Researcher: The target is a DUF4287 domain-containing protein: MKGLKRRENMTYKAYIDNIKAKTGKGPEYFQKLAKQKGLEKHAELLSWLKSDCGLGYGHANAIILYIKDPELARKKLAEDTKREKDRK

The starting nanobody, numbered sequentially along its chain, is: EVQLQASGGGLVQAGGSLRLSCAASGSTSSLGRMAWYRQSPGKERELVAKSAIMNSTYADSVKGRFTISNDAAKNTVDLQMNSLKPEDTAVYYCNAARIRRLAGGLGYDNVWGQGTQVTVSS

Structure prediction before any mutation:
Amino acid sequence: MKGLKRRENMTYKAYIDNIKAKTGKGPEYFQKLAKQKGLEKHAELLSWLKSDCGLGYGHANAIILYIKDPELARKKLAEDTKREKDRK
Amino acid sequence: EVQLQASGGGLVQAGGSLRLSCAASGSTSSLGRMAWYRQSPGKERELVAKSAIMNSTYADSVKGRFTISNDAAKNTVDLQMNSLKPEDTAVYYCNAARIRRLAGGLGYDNVWGQGTQVTVSS
Repeated sequence: MKGLKRRENMTYKAYIDNIKAKTGKGPEYFQKLAKQKGLEKHAELLSWLKSDCGLGYGHANAIILYIKDPELARKKLAEDTKREKDRK
Repeated sequence: EVQLQASGGGLVQAGGSLRLSCAASGSTSSLGRMAWYRQSPGKERELVAKSAIMNSTYADSVKGRFTISNDAAKNTVDLQMNSLKPEDTAVYYCNAARIRRLAGGLGYDNVWGQGTQVTVSS
């Protein structure tokens, strides 16, 4: 078994941008659907997002953060946006 | 209280194409993903394609030939079938998973449409 692998970590914004690029939908769309379906618990949301919506684990967790703590999600998006601009 | 209406089946020569359509109506707020299944004579019903907002899945036998597309807001699902083979001959069924809350987690009930015959001649 190999030791620790190096790989590029996706930022929160990268997950959200990837979802938008592939689906045309932002996280608010999934929030609305989850509310309509009465899904609240993390396990319920994760199962639904992976099984019914076709998201991978990282993408699903990005959406769950937006659903459960939208202020933190928006803060992370703002921080990631600033970090991208500062990298130039 | 939820109805699925499928259309688009028929007879086609090998190498040809067909497009199946399915629309859900009624109490659709509890519906989850939609899918297409098929059943050939003497075989069990099998999943053909499962629609998802981000990553749809396909049976190995149809990958690259069939494309499922959905509009989750409208509760519709289409199956574009290209490069059809005689082995694709089957009754095709539209399916939706209806979300149920169970003790300890989510459950699903299957909602089935009437089948539509697809026949691919050699």

Modeller: Every structure and binding effect discussed here is computed rather than measured.

Researcher: With the starting nanobody as the reference, what does M54S in CDR2 do?

Modeller: Met54 lies against the target's Ile19, Lys22, Thr23, Leu55 and His59, and shares a backbone hydrogen bond with its Cys53. The serine design is predicted to bind more weakly, and it has no reliable pose. Serine is probably too short and polar to fill the space methionine occupies, so Met54 stays.

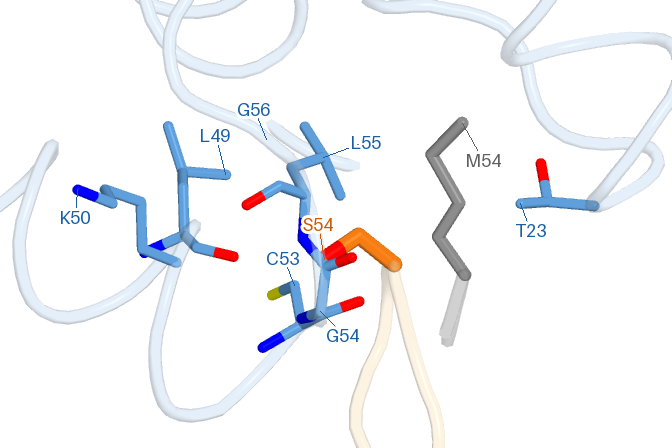
M54S overlaid on the reference pose near target Thr23, Cys53 and Leu55, with the old side chain gray, the new one orange and target residues blue. Here and below, any dashes link polar atoms that lie close in one sampled model; some don't hold up in repeat predictions, and the text doesn't count them.

Researcher: What about S51G in CDR2 with L102V in CDR3?

Modeller: Ser51 only grazes the target's Asp52, and Leu102 has no lasting contact. Predicted affinity is higher, making this the reference. The new residues touch no more than the old, but binder Leu106 gains packing on target Trp48, while binder Ala52 loosens from target Cys53. The loops may settle differently, though neither swap can be credited alone.

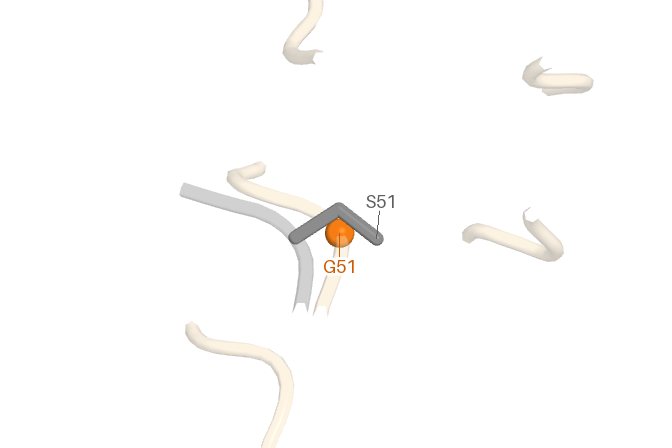
S51G, with no target residue near enough to draw.

Researcher: How do G32Q, I53R and L106G fare together?

Modeller: In CDR1, Gly32 brushes target Asp52. In CDR2, Ile53 packs against target Thr23, Phe30 and Cys53, with a backbone hydrogen bond to the last, and Leu106 rests on target Glu44 and Trp48. The modelled interface deteriorates sharply, leaving no dependable pose. Putting a charge on a largely nonpolar patch is a plausible cause, but the other swaps could contribute.

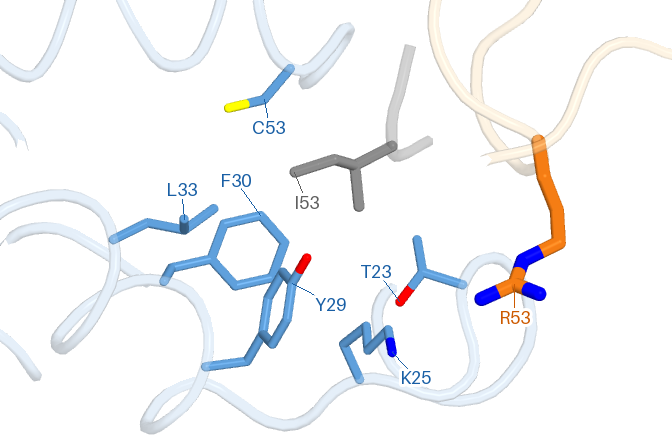
I53R overlaid on the reference pose near target Thr23, Phe30 and Cys53.

Researcher: Ser30 in CDR1 has no regular contact with the target. Does S30N matter?

Modeller: Predicted affinity is about the same. Asparagine finds no steady partner either, so one small polar residue seems to serve as well as the other. The reference keeps serine.

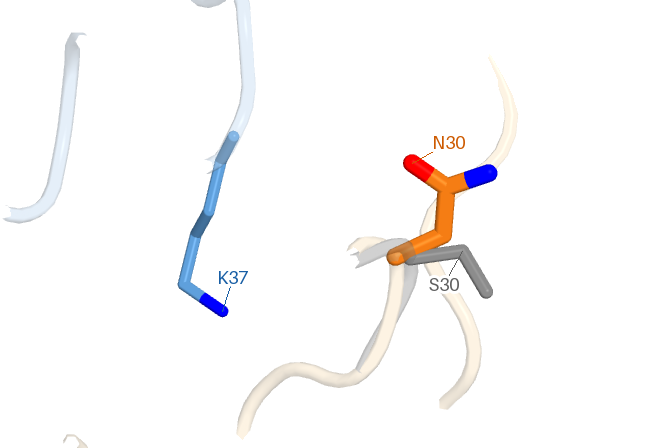
S30N near target Lys37.

Researcher: What happens with R33G, G51S and R101G?

Modeller: Arg33 in CDR1 leans on target Asp52, which Gly51 skims. Arg101 in CDR3 forms a salt bridge with target Glu44 and hydrogen bonds to the backbone of target Lys37 and Gly38. This design is predicted to bind much more weakly, and its placement is uncertain. Ser51 was present at the start, so suspicion falls on removing two arginines that face acidic residues.

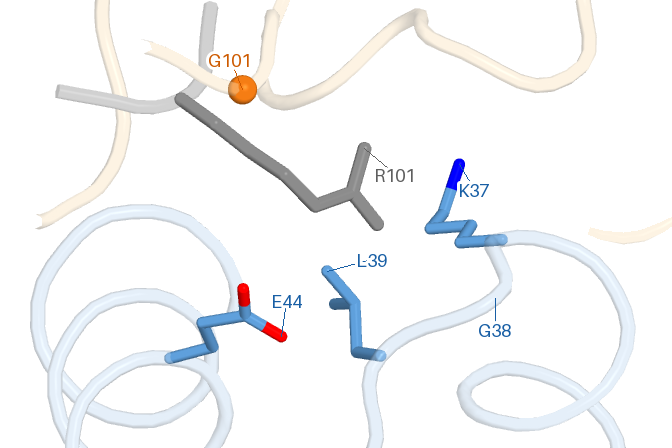
R101G overlaid on the reference pose near target Lys37, Gly38 and Glu44.

Researcher: Ile99 in CDR3 lightly touches the target's Lys37, Trp48 and Asp52. What does I99L give?

Modeller: Predicted affinity is essentially unchanged. Leucine does pack against Lys37, whose long carbon stem can accept a nonpolar neighbour, but that contact apparently adds little. The swap is not kept.

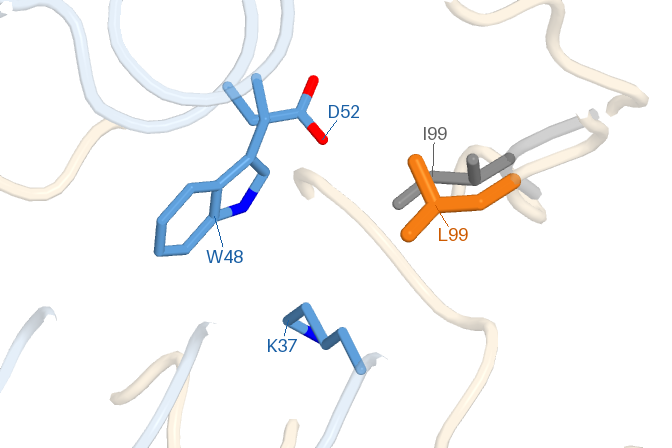
I99L among target Lys37, Trp48 and Asp52.

Researcher: And G51D, where the binder's glycine just reaches target Asp52?

Modeller: Predicted affinity is far lower, with no trustworthy pose. Aspartate might be repelled by the target's Asp52, or might disturb the base of CDR2, where so far only glycine and serine have fitted.

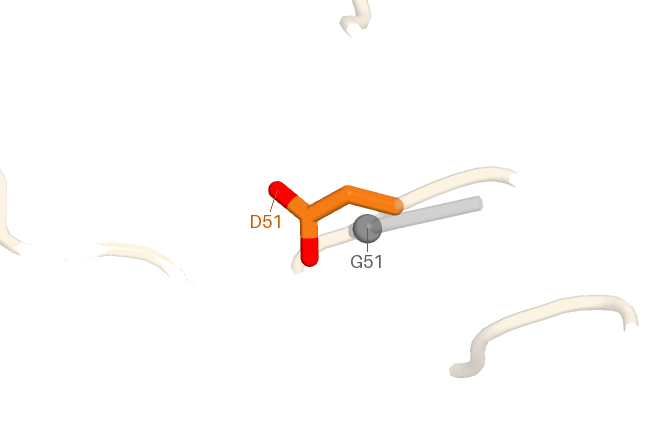
G51D, with no target residue within drawing range.

Researcher: What about the opposite charge, G51R, along with I53S?

Modeller: These replace the glycine near target Asp52 and the isoleucine on target Thr23, Phe30 and Cys53. The design is predicted to bind far more weakly, and no clear pose emerges. Arginine may be too bulky at 51, serine may leave the nonpolar patch uncovered, or both.

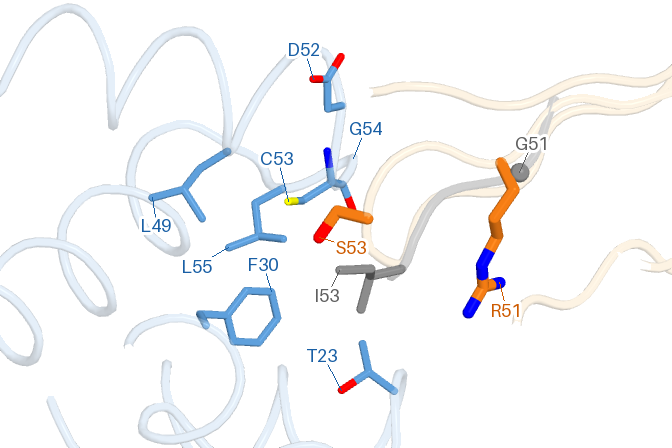
I53S and G51R overlaid on the reference pose near target Thr23, Phe30, Asp52 and Cys53.

Researcher: How does CDR1 respond to S29N, L31I and G32Y?

Modeller: Ser29 grazes target Gln36 and Lys37, Leu31 hydrogen bonds through its backbone to Lys37, and Gly32 brushes target Asp52. The modelled interface deteriorates greatly, and the binder cannot be placed with confidence. A tyrosine ring where there was no side chain could crowd the loop, though the three effects cannot be separated.

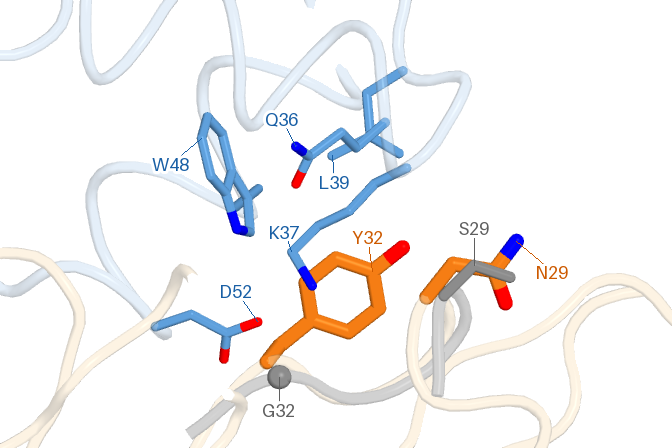
G32Y and S29N overlaid on the reference pose near target Gln36, Lys37, Trp48 and Asp52.

Researcher: What comes of G51S with A52G?

Modeller: Both binder residues lightly touch target Asp52, and Ala52 also skims target Cys53 and Gly54. Predicted affinity is much lower, without a reliable pose. Since the starting design accommodates Ser51, the new glycine may be making the loop too flexible just before Ile53 and Met54. It is not tested alone, however.

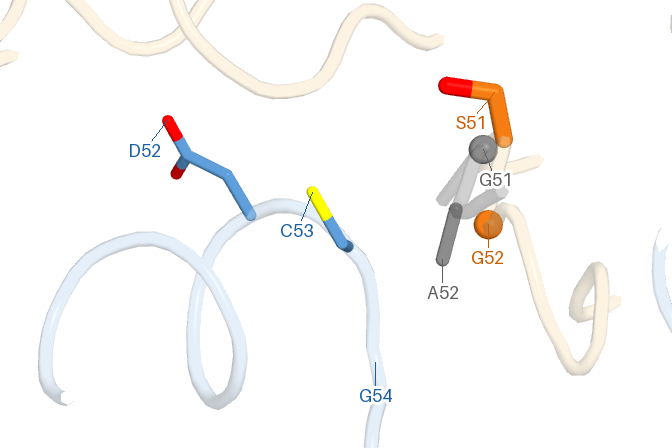
A52G and G51S near target Asp52, Cys53 and Gly54.

Researcher: Leu31 bonds to target Lys37 through its backbone. What does L31N do by itself?

Modeller: That design is predicted to bind much more weakly, and its pose is unresolved. Asparagine has the same backbone, so the contact does not explain this. A nonpolar side chain may be needed to hold CDR1 in shape.

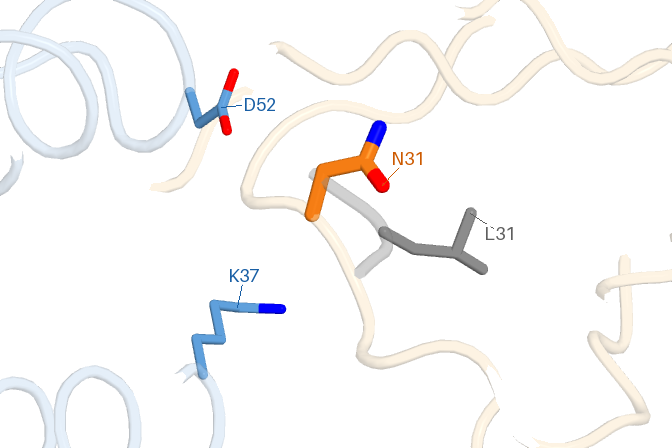
L31N overlaid on the reference pose near target Lys37 and Asp52.

Researcher: And L106N, for the CDR3 leucine lying on target Glu44 and Trp48?

Modeller: Predicted affinity hardly moves. Asparagine hydrogen bonds to the backbone of Glu44. Elsewhere, binder Ala52 regains its packing on target Cys53, and binder Tyr108 loses a hydrogen bond to target Asp52. Gains and losses seem to cancel, and the reference retains leucine.

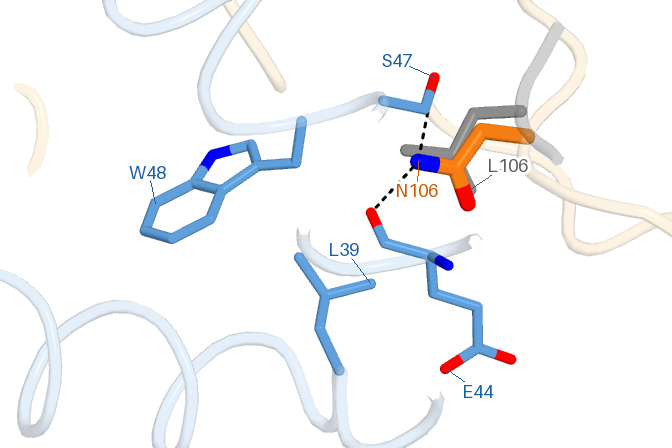
L106N near target Leu39, Glu44 and Trp48.

Researcher: What if that same leucine gives way to proline, L106P?

Modeller: The modelled interface deteriorates severely, with no convincing pose. Asparagine is tolerated, so losing leucine's nonpolar bulk is unlikely to be the whole reason. Proline restricts the backbone and lacks an amide hydrogen, which may distort CDR3.

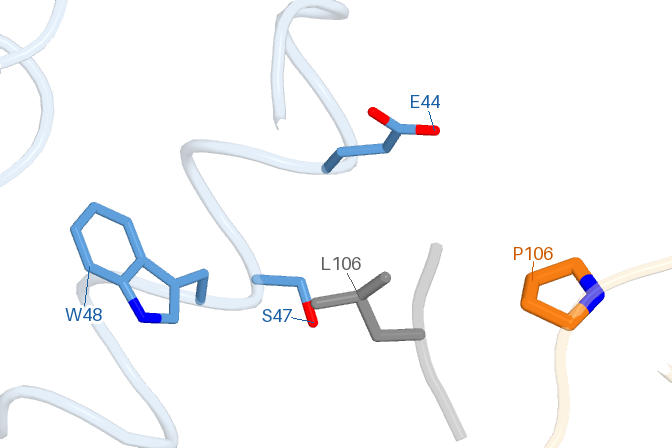
L106P overlaid on the reference pose near target Glu44, Ser47 and Trp48.

Researcher: Thr28 in CDR1 only skims target Lys37. How does T28R compare?

Modeller: Predicted affinity stays roughly level. The arginine makes no persistent contact and probably points into solvent, so the reference is unchanged.

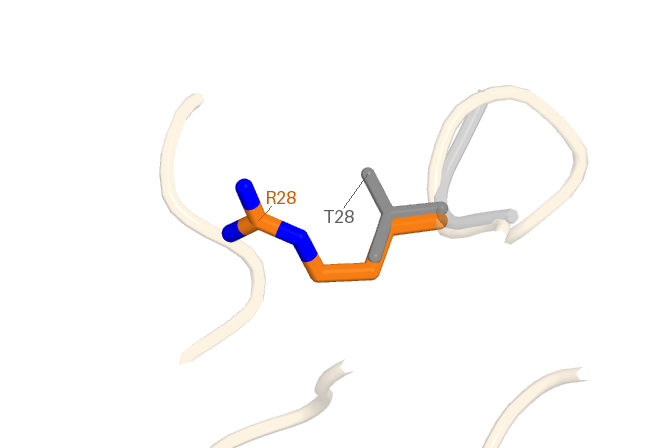
T28R, with no target residue close enough to show.

Researcher: What about combining L31I, S56N and I99L?

Modeller: Leu31 has its backbone bond to target Lys37, Ser56 in CDR2 has no steady contact, and Ile99 grazes target Lys37, Trp48 and Asp52. This design is predicted to bind more tightly and becomes the reference. Ile31 preserves the bond, Leu99 packs on Lys37, and Asn56 remains free. Binder Ala52 and Ile53 also gain packing on target Cys53 and Tyr29, respectively, suggesting that CDR2 sits more snugly. I99L alone was neutral, so the gain presumably needs at least one of the other swaps.

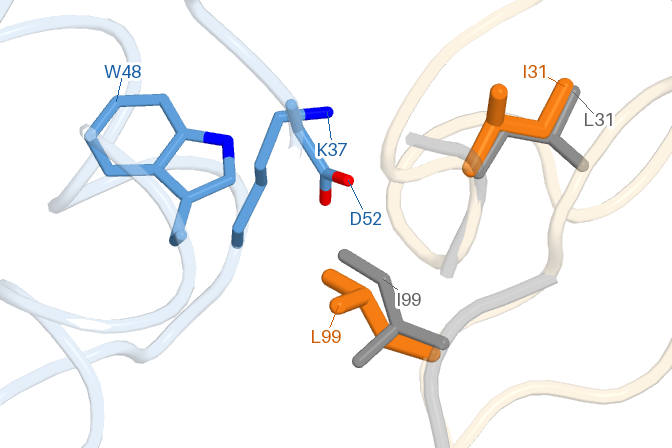
I99L and L31I near target Lys37, Trp48 and Asp52.

Researcher: From there, what do I31W and M54N do?

Modeller: Ile31 holds the backbone bond to target Lys37, and Met54 nestles among target Ile19, Lys22, Thr23, Leu55 and His59. Predicted affinity is far lower, and no pose is dependable. As with serine, a shorter polar residue at 54 probably sacrifices packing, and tryptophan may also be too large at 31.

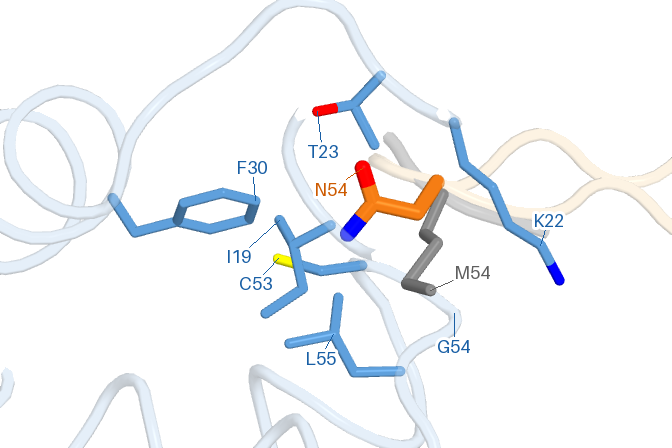
M54N overlaid on the reference pose near target Ile19, Lys22, Thr23 and Leu55.

Researcher: Tyr108 in CDR3 packs against target Asp52 and hydrogen bonds to it. What does Y108K do?

Modeller: The modelled interface improves, and this becomes the reference. Lysine forms a salt bridge with Asp52 and a hydrogen bond to target Ser51, while binder Leu99 gains packing on target Leu39. A flexible, positively charged side chain likely suits this acidic spot better than a neutral ring.

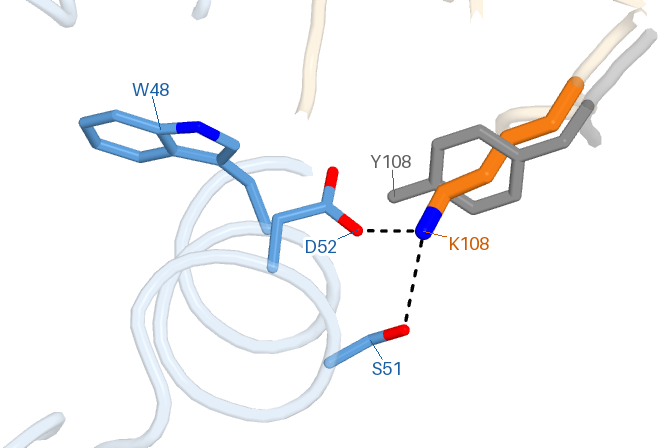
Y108K near target Trp48, Ser51 and Asp52.

Researcher: How about T28I with S30N?

Modeller: Thr28 brushes target Lys37, and Ser30 has no lasting partner. The pair is predicted to bind more weakly and is dropped. Neither new residue makes steady contact, so the contacts offer no explanation. S30N was neutral in an earlier reference, which tentatively points to the isoleucine or the combination.

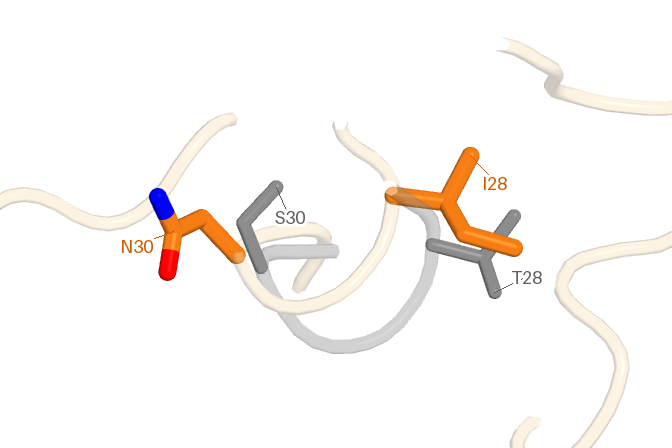
T28I and S30N, with no target residue near enough to appear.

Researcher: And T28I and S30N together with K108Y?

Modeller: Besides those two peripheral residues, this replaces the lysine bonded to target Ser51 and Asp52. Predicted affinity is much lower than the reference's. Tyr108 merely packs on Asp52, Ile28 stays free, and Asn30 grazes target Lys37. Binder Arg101 gains a hydrogen bond to the Lys37 backbone, but binder Ile53 and Leu99 lose their packing on target Tyr29 and Leu39. The drop exceeds that of the pair alone, supporting the value of Lys108.

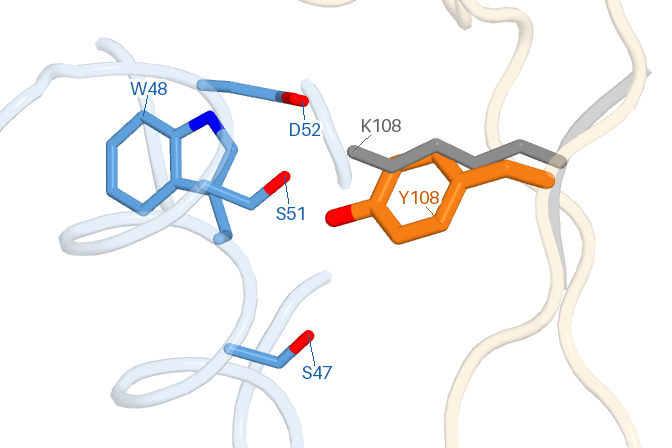
K108Y near target Trp48, Ser51 and Asp52.

Researcher: Which design is best overall?

Modeller: The one carrying L31I, S51G, S56N, I99L, L102V and Y108K. It is predicted to bind much more tightly than the start, with moderate confidence in the modelled interface. Its sequence is: EVQLQASGGGLVQAGGSLRLSCAASGSTSSIGRMAWYRQSPGKERELVAKGAIMNNTYADSVKGRFTISNDAAKNTVDLQMNSLKPEDTAVYYCNAARLRRVAGGLGKDNVWGQGTQVTVSS

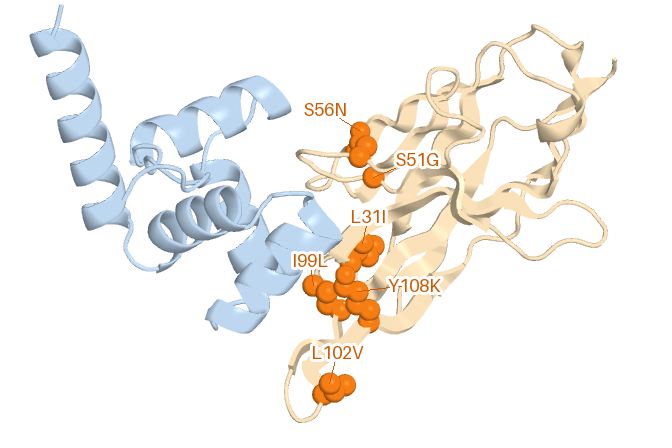
The whole final complex, with the target pale blue, the binder pale orange and side chains that differ from the start as orange spheres.

Researcher: What does this target want from a binder?

Modeller: The predictions favor nonpolar side chains in CDR2: Ile53 on target Thr23, Tyr29, Phe30 and Cys53, and Met54 reaching target Ile19, Leu55 and their neighbours. Both also bond to the backbone of target Cys53, with binder Ala52 packing alongside and binder Asn55 bonding to the backbone of target Gly54.

They also favor positive charges facing the target's acids, with Arg101 at Glu44 and both Lys108 and Arg33 at Asp52, although only the lysine is tested alone. Binder Leu99 and Leu106 cover target Leu39, and framework Ala73 meets target Tyr29. Position 31, bonded to target Lys37, appears to prefer leucine or isoleucine, and position 51 a very small residue.

The predictions argue against short polar residues at binder position 54, asparagine at 31, aspartate at 51 and proline at 106. Replacing Gly32, Ala52 or Ile53 also looks risky, though that evidence comes only from combined swaps.